# Designing a minibinder for a bacterial Se/S carrier protein-like domain

The starting design is a 70-residue helical minibinder that lays its first two helices against a bacterial Se/S carrier protein-like domain-containing protein. All structures and binding effects described here are computed, not measured.

Target sequence: MTDNTAAGQFTYIFAGSVPLNIKIHSMLEAELDFVTLDPAPEWVTRDCAVVVKIKKRDLGRAKKILKNLNISNIEYFA

Starting binder: NSIYELSERKYDWLVRQAFEVLELFKEDGMSDDDIDYYLKLFVRVAMKALGSGDASDEEIAEFVEYVRSQ

Here is the predicted structure of the unmutated complex.
């Protein structure tokens, strides 16, 4: 069964630029079991062609990791 | 489709982003192997986002080598 309605399962992250998003992907991948780089979903649109996707249950840990790296202007989307 | 079949605007955007990723990771001291890995990953996903479908692994590698050689 494929479930695309998992609004409560995933959070998408955008850090204001493609290079920073790739950096975030690399850093979260070292700590979390599930981190993917995805084409930006239609509803997340704008100039970001790619976004980082994590499990929603990991959001708190992801925020701690990213805060420790002093990365600002991070947007989180459901 | 191929990377070289992108519109000029999309291709220029892809090249600019790839150079910016490369520059950031070099400043961060990332190994050449890791830089290669993340550039290829970015290009693969970006091609899907640009609506051009999947570029082949060979084409992606050729593009990344071009970017890294500049």
């Amino acid at each position: 069964m494929t479930d695309n309605t998992a609004a409560g399962q995933f959070t998408y992250i955008f850090a204001g630029s493609v290079p920073l998003n790739i950096k975030i992907h690399s850093m979260l991948e070292a700590e979390l079991d599930f981190v993917t780089l995805d084409p930006a979903p239609e509803w997340v649109t704008r100039d970001c062609a790619v976004v980082v996707k994590i499990k929603k249950r990991d959001l708190g840990r992801a925020k701690k990791i990213l805060k420790n790296l002093n990365i600002s202007n991070i947007e989180y989307f459901a | 489709n191929s990377i070289y079949e992108l519109s000029e605007r999309k291709y220029d955007w892809l090249v600019r982003q790839a150079f910016e990723v490369l520059e950031l990771f070099k400043e961060d001291g990332m190994s050449d192997d890791d830089i290669d890995y993340y550039l290829k990953l970015f290009v693969r996903v970006a091609m899907k986002a640009l609506g051009s479908g999947d570029a082949s692994d060979e084409e992606i590698a050729e593009f990344v080598e071009y970017v890294r050689s500049q």

Binder helix 1 follows a target helix: Trp13, Gln17, Glu20, Val21, Leu24 and Phe25 cover target Val18, Pro19, Ile22 and Lys23, and binder Asp28 forms a salt bridge with that lysine. On binder helix 2, Tyr38 hydrogen-bonds to target Glu29, while Phe42 spans target Val18, Ile22 and Val50. Binder Leu41, Val45 and Ala49 cover the neighboring target strands and loop.

Every mutation is in the binder, and each design is made from and compared with the best so far, the incumbent.

## 1. L41R and V45L

Predicted affinity is much lower with L41R and V45L. In the incumbent's helix 2, Leu41 rests on target Leu37, and Val45 fits against target Leu37, Asp38, Pro39 and Val50. The mutant has no reliable pose. A charge on a nonpolar patch or extra bulk in a snug site could each be responsible.

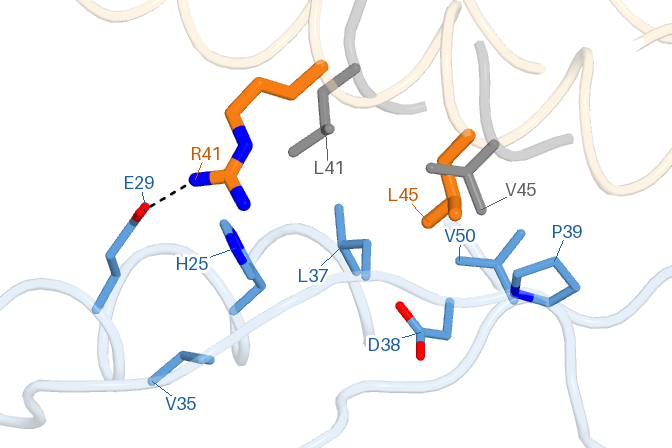
V45L and L41R near target Leu37, Asp38, Pro39 and Val50, with old side chains gray, new ones orange and target residues blue. Here and below, any dashes link polar atoms that lie close in one sampled model; the description keeps to bonds found in a majority of the models.

## 2. Q17R, L24I, Y37Q and F42W

Combining Q17R, L24I, Y37Q and F42W is predicted to be very harmful. Binder Gln17 and Leu24 ordinarily lie along the target helix, Tyr37 grazes target Glu29, and Phe42 fills the hydrophobic center. The model can no longer place the binder with confidence. Tryptophan may be too large for that center, but the other mutations could matter as much.

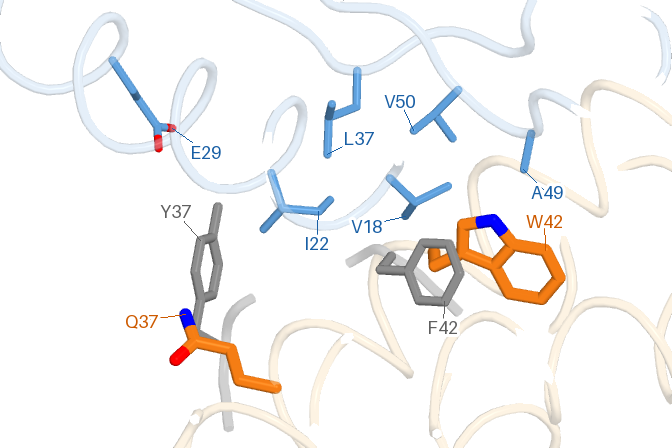
F42W and Y37Q with target Val18, Ile22, Glu29 and Val50.

## 3. Y37N

Y37N alone is predicted to be strongly deleterious. Binder Tyr37, on helix 2, only brushes target Glu29, and the shorter asparagine makes no lasting target contact. So faint a contact does not explain so large a loss. Asparagine's poor helix propensity may contribute.

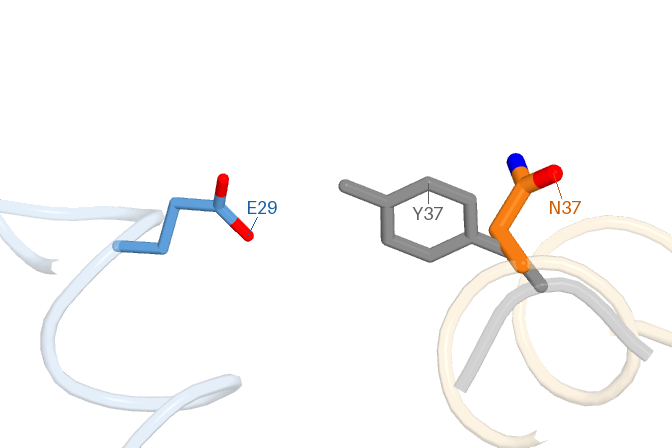
Y37N beside target Glu29.

## 4. E20G

Predicted affinity is higher with E20G. Binder Glu20, on helix 1, leans on target Pro19, whereas glycine hardly reaches it. Removing the side chain may spare a carboxylate from losing water against a nonpolar ring, though the contacts do not establish this. This design becomes the incumbent.

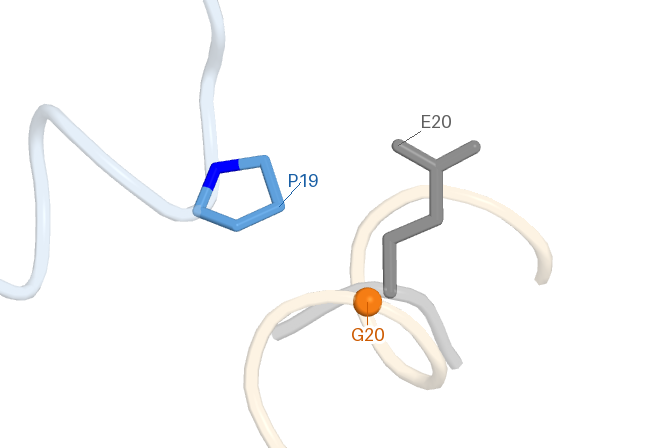
E20G beside target Pro19.

## 5. L24F, Y37W, L41Q and A49E

Together, L24F, Y37W, L41Q and A49E are predicted to be highly deleterious, and no dependable pose emerges. Binder Leu24, which covers target Pro19, Leu20 and Lys23, grows bulkier, as does Tyr37. Binder Leu41, on target Leu37, and Ala49, on target Pro39 and Ala49, both turn polar. Crowding and lost hydrophobic contact are both plausible causes.

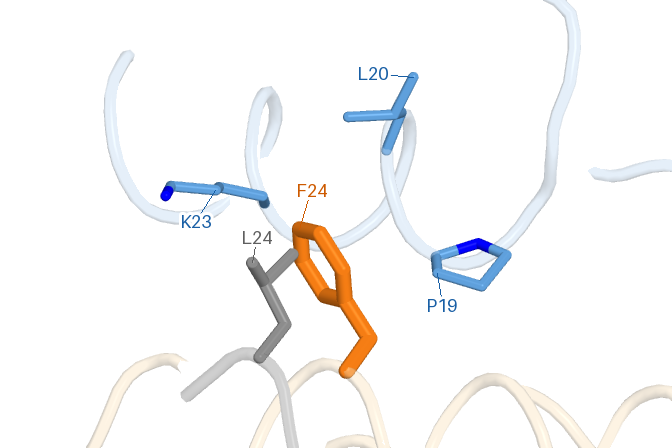
L24F with target Pro19, Leu20 and Lys23.

## 6. V21G

With V21G, predicted affinity is far lower. Binder Val21 sits on helix 1 against target Pro19 and Ile22, and glycine keeps only a trace of the proline contact. The mutation probably leaves a hydrophobic gap, and a second glycine directly after Gly20 may also loosen the helix.

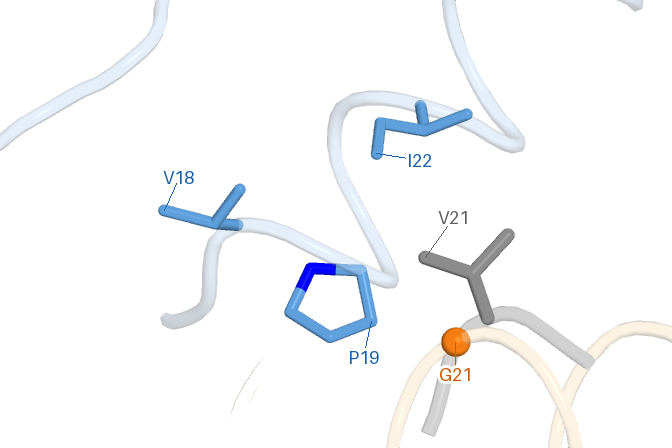
V21G with target Val18, Pro19 and Ile22.

## 7. D28E and Y38H

D28E with Y38H is predicted to be roughly neutral. Binder Glu28 keeps the salt bridge to target Lys23 and adds packing against it. Binder His38 still lies on target Ile22 and Ser26 but loses the hydrogen bond to Glu29, which binder Tyr37 picks up. Elsewhere, binder Phe42 gains contact with target Val50, and binder Leu24 loses target Leu20. These shifts may cancel, and the incumbent stays.

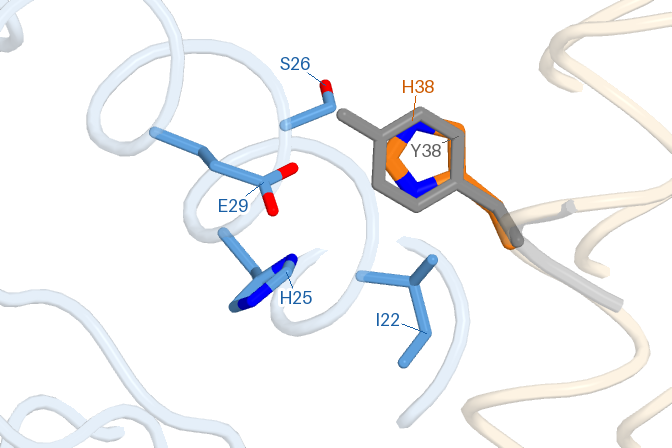
Y38H with target Ile22, His25, Ser26 and Glu29.

## 8. Q17V, F25I, Y37H and K48N

The set Q17V, F25I, Y37H and K48N is predicted to be very harmful. In the incumbent, Gln17 meets target Val18, Phe25 covers target Ile22 and Lys23, and Tyr37 and Lys48 skim target Glu29 and Pro39, respectively. The mutant's placement is uncertain. Its β-branched valine and isoleucine may suit helix 1 poorly, but no mutation can be singled out.

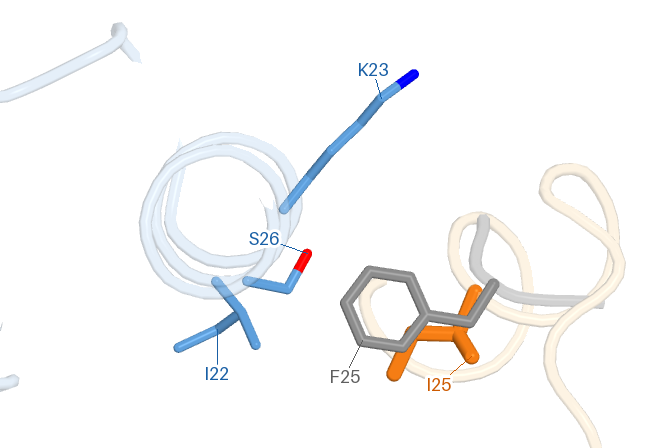
F25I near target Ile22, Lys23 and Ser26, with the mutant overlaid on the incumbent's pose.

## 9. F25L and Y38E

F25L plus Y38E is predicted to be beneficial. Binder Leu25 touches target Ile22 and Lys23 more lightly than phenylalanine does. Binder Glu38 keeps the packing on target Ile22 and Ser26 and hydrogen-bonds to target His25, although it sits close to the like-charged Glu29.

Meanwhile, binder Tyr37 gains a hydrogen bond to target Glu29, binder Val21 reaches target Val18, and binder Asp28 settles against target Lys23. The new contacts may outweigh the repulsion, though neither mutation is tested alone. Both pass into the new incumbent.

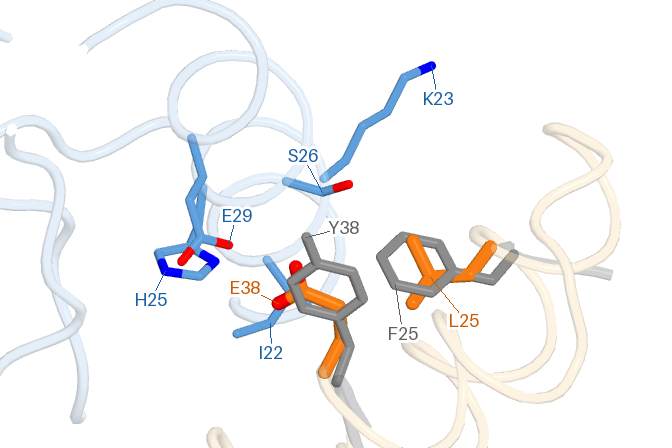
Y38E and F25L with target Ile22, Lys23, His25, Ser26 and Glu29.

## 10. D12R, V21I, A46G and R68F

Predicted affinity is higher with D12R, V21I, A46G and R68F. Binder Ile21 holds target Pro19 and Ile22 but gives up Val18, and binder Leu25 now rests more fully on target Lys23. Binder position 46 only grazes target Val50 as either residue, while positions 12 and 68 make no sustained target contact before or after.

Isoleucine may fill its site better, but changes within the binder's own fold could equally explain the gain. The incumbent takes on all four mutations.

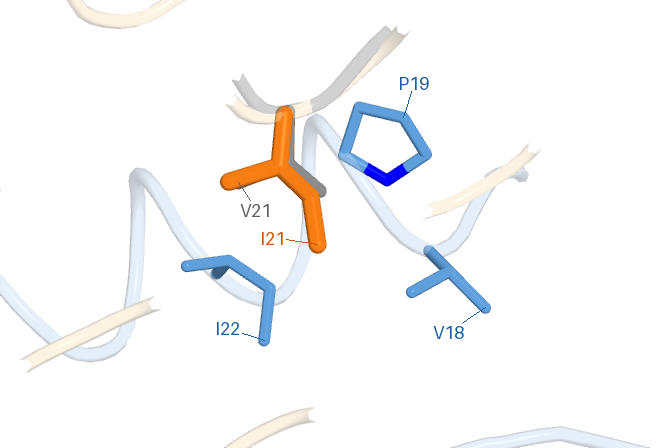
V21I with target Val18, Pro19 and Ile22.

## 11. E38L and F42K

E38L with F42K is predicted to be severely deleterious, leaving no trustworthy pose. Leucine cannot reproduce binder Glu38's hydrogen bond to target His25. Lysine puts a charge where binder Phe42 meets target Val18, Ile22 and Val50. Burying that charge looks costly, though the two effects cannot be separated.

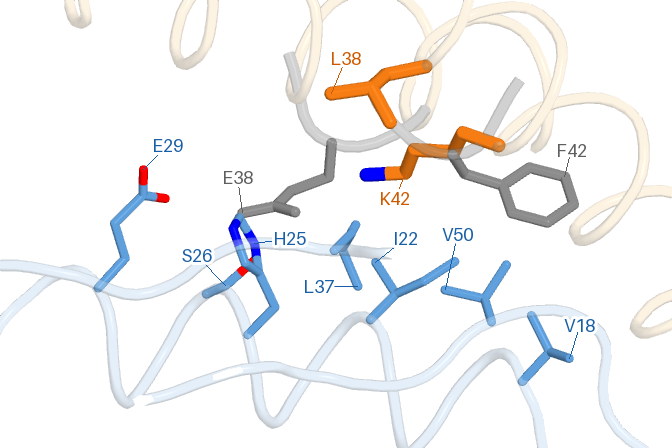
F42K and E38L with target Val18, Ile22, His25, Glu29 and Val50.

## 12. I21F

On its own, I21F is predicted to be very harmful. Binder Ile21 fits against target Pro19 and Ile22, but with phenylalanine the model finds no convincing arrangement. Taken with V21G, this suggests a size window: the site needs hydrophobic filling but has too little room for an aromatic ring.

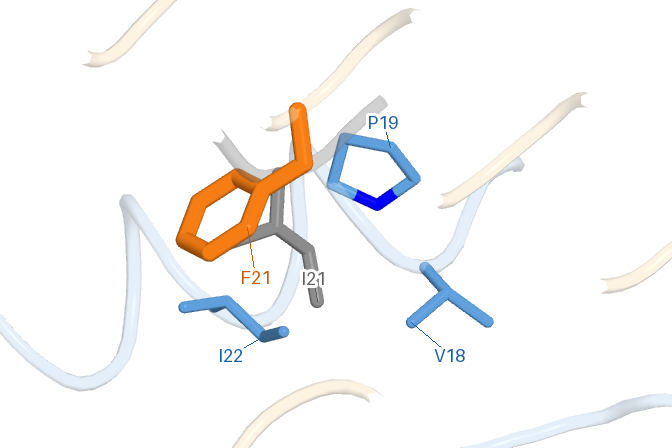
I21F with target Val18, Pro19 and Ile22.

## 13. Q17L and D28K

Q17L and D28K make predicted affinity much lower, and the pose becomes unreliable. Leucine removes the polar amide of binder Gln17, which lies on target Val18. At the other end of helix 1, lysine replaces the salt bridge from binder Asp28 to target Lys23 with a like-charge pairing. Repulsion is a reasonable suspect, but Q17L may contribute.

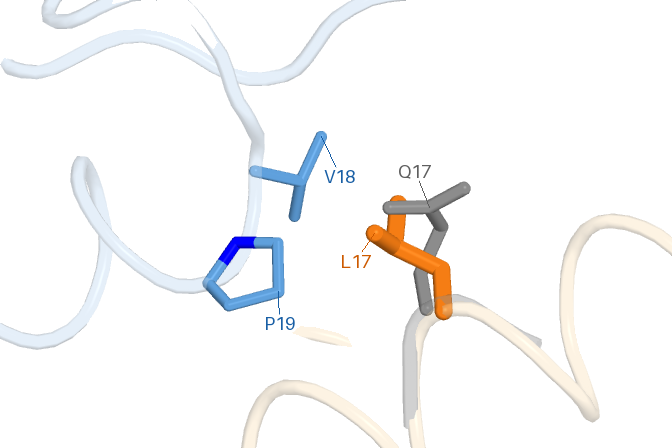
Q17L near target Val18 and Pro19, with the mutant overlaid on the incumbent's pose.

## 14. Y37F and F42M

The pair Y37F and F42M is predicted to be strongly deleterious. Phenylalanine lacks the hydroxyl that binder Tyr37 offers target Glu29, and methionine swaps the flat ring of binder Phe42 for a flexible chain. No well-defined complex results, so hydrophobicity at both positions appears not to be enough.

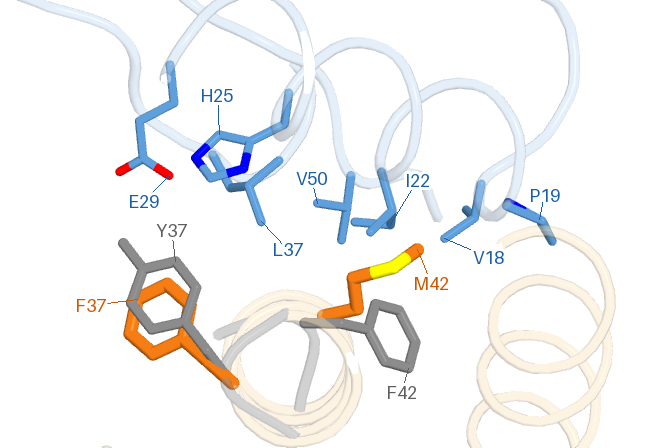
F42M and Y37F near target Val18, Ile22, Glu29 and Val50, with the mutant overlaid on the incumbent's pose.

## 15. D28E and A49D

Predicted affinity is far lower with D28E and A49D, and the binder's position is unresolved. Glutamate at binder position 28 preserves the salt bridge to target Lys23 in design 7, albeit in a different background. Suspicion therefore leans toward A49D, which puts a charge where binder Ala49 touches target Pro39, near the acidic target Asp38.

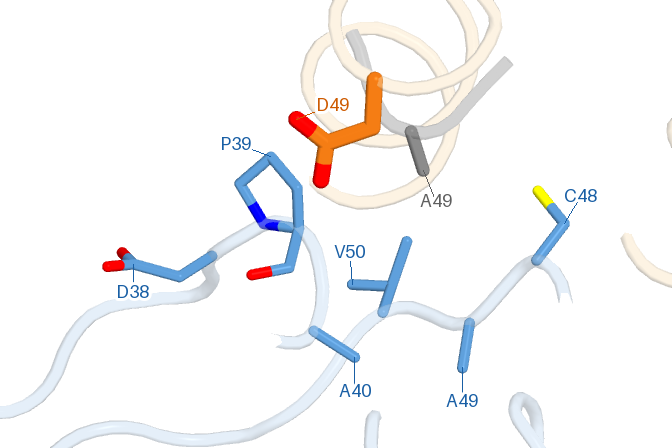
A49D near target Asp38, Pro39 and Cys48, with the mutant overlaid on the incumbent's pose.

## 16. I21L, L25A, Y37A and E38D

Making I21L, L25A, Y37A and E38D is predicted to be highly harmful, with no credible pose. Leucine reshapes the side chain facing target Pro19 and Ile22. The alanines remove side chains that meet target Lys23 and Glu29, and aspartate may be too short to reach target His25. Any of these could contribute.

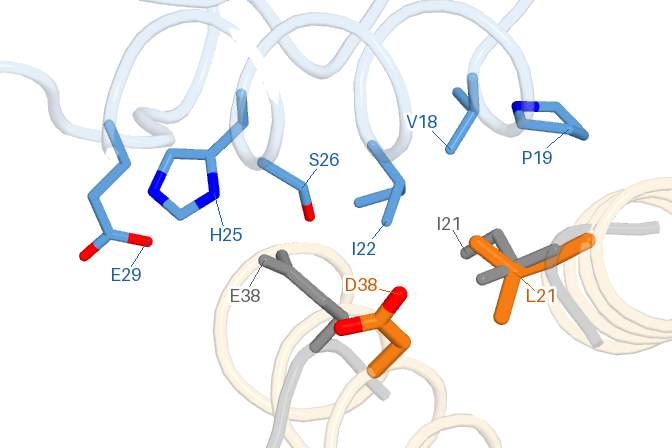
E38D and I21L with target Pro19, Ile22, His25, Ser26 and Glu29.

## What the target wants

The best overall is design 10, which carries D12R, E20G, V21I, F25L, Y38E, A46G and R68F. Its predicted affinity is much higher than the starting design's, and its interface is modelled with confidence.

Final binder: NSIYELSERKYRWLVRQAFGILELLKEDGMSDDDIDYELKLFVRVGMKALGSGDASDEEIAEFVEYVFSQ

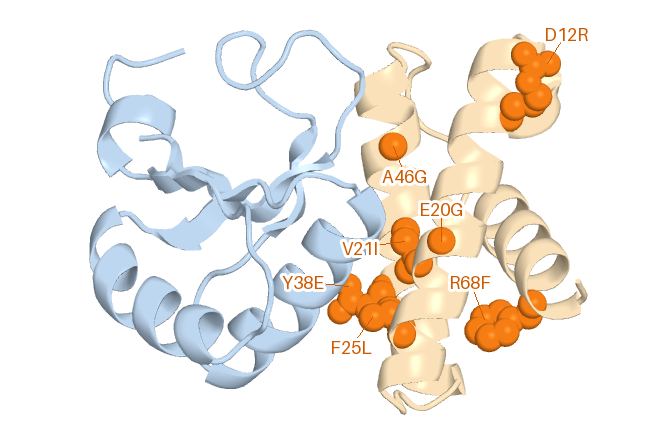
The final complex, with the target pale blue, the binder pale orange and side chains that differ from the start as orange spheres.

The predictions favor a closely fitted hydrophobic center. Binder Ile21 covers target Pro19 and Ile22, Phe42 spans target Val18, Ile22 and Val50, and Leu41 and Val45 lie on the target strands. Binder Gln17, Leu24 and Leu25 follow the target helix, while Trp13 and Leu50 meet target Cys48. Position 21 does well with valine or isoleucine, and position 20 does better with glycine than with glutamate.

Around that center, the predictions favor matched polar partners: an acid at binder position 28 for target Lys23, tyrosine at 37 for target Glu29, and glutamate at 38, alongside Leu25, for target His25.

The clearest things to avoid are glycine or phenylalanine at binder position 21 and asparagine at 37. Charges at 41, 42 or 49, lysine at 28, extra bulk at 45 and any replacement of Phe42 also look unfavorable, though that evidence comes only from combined mutations.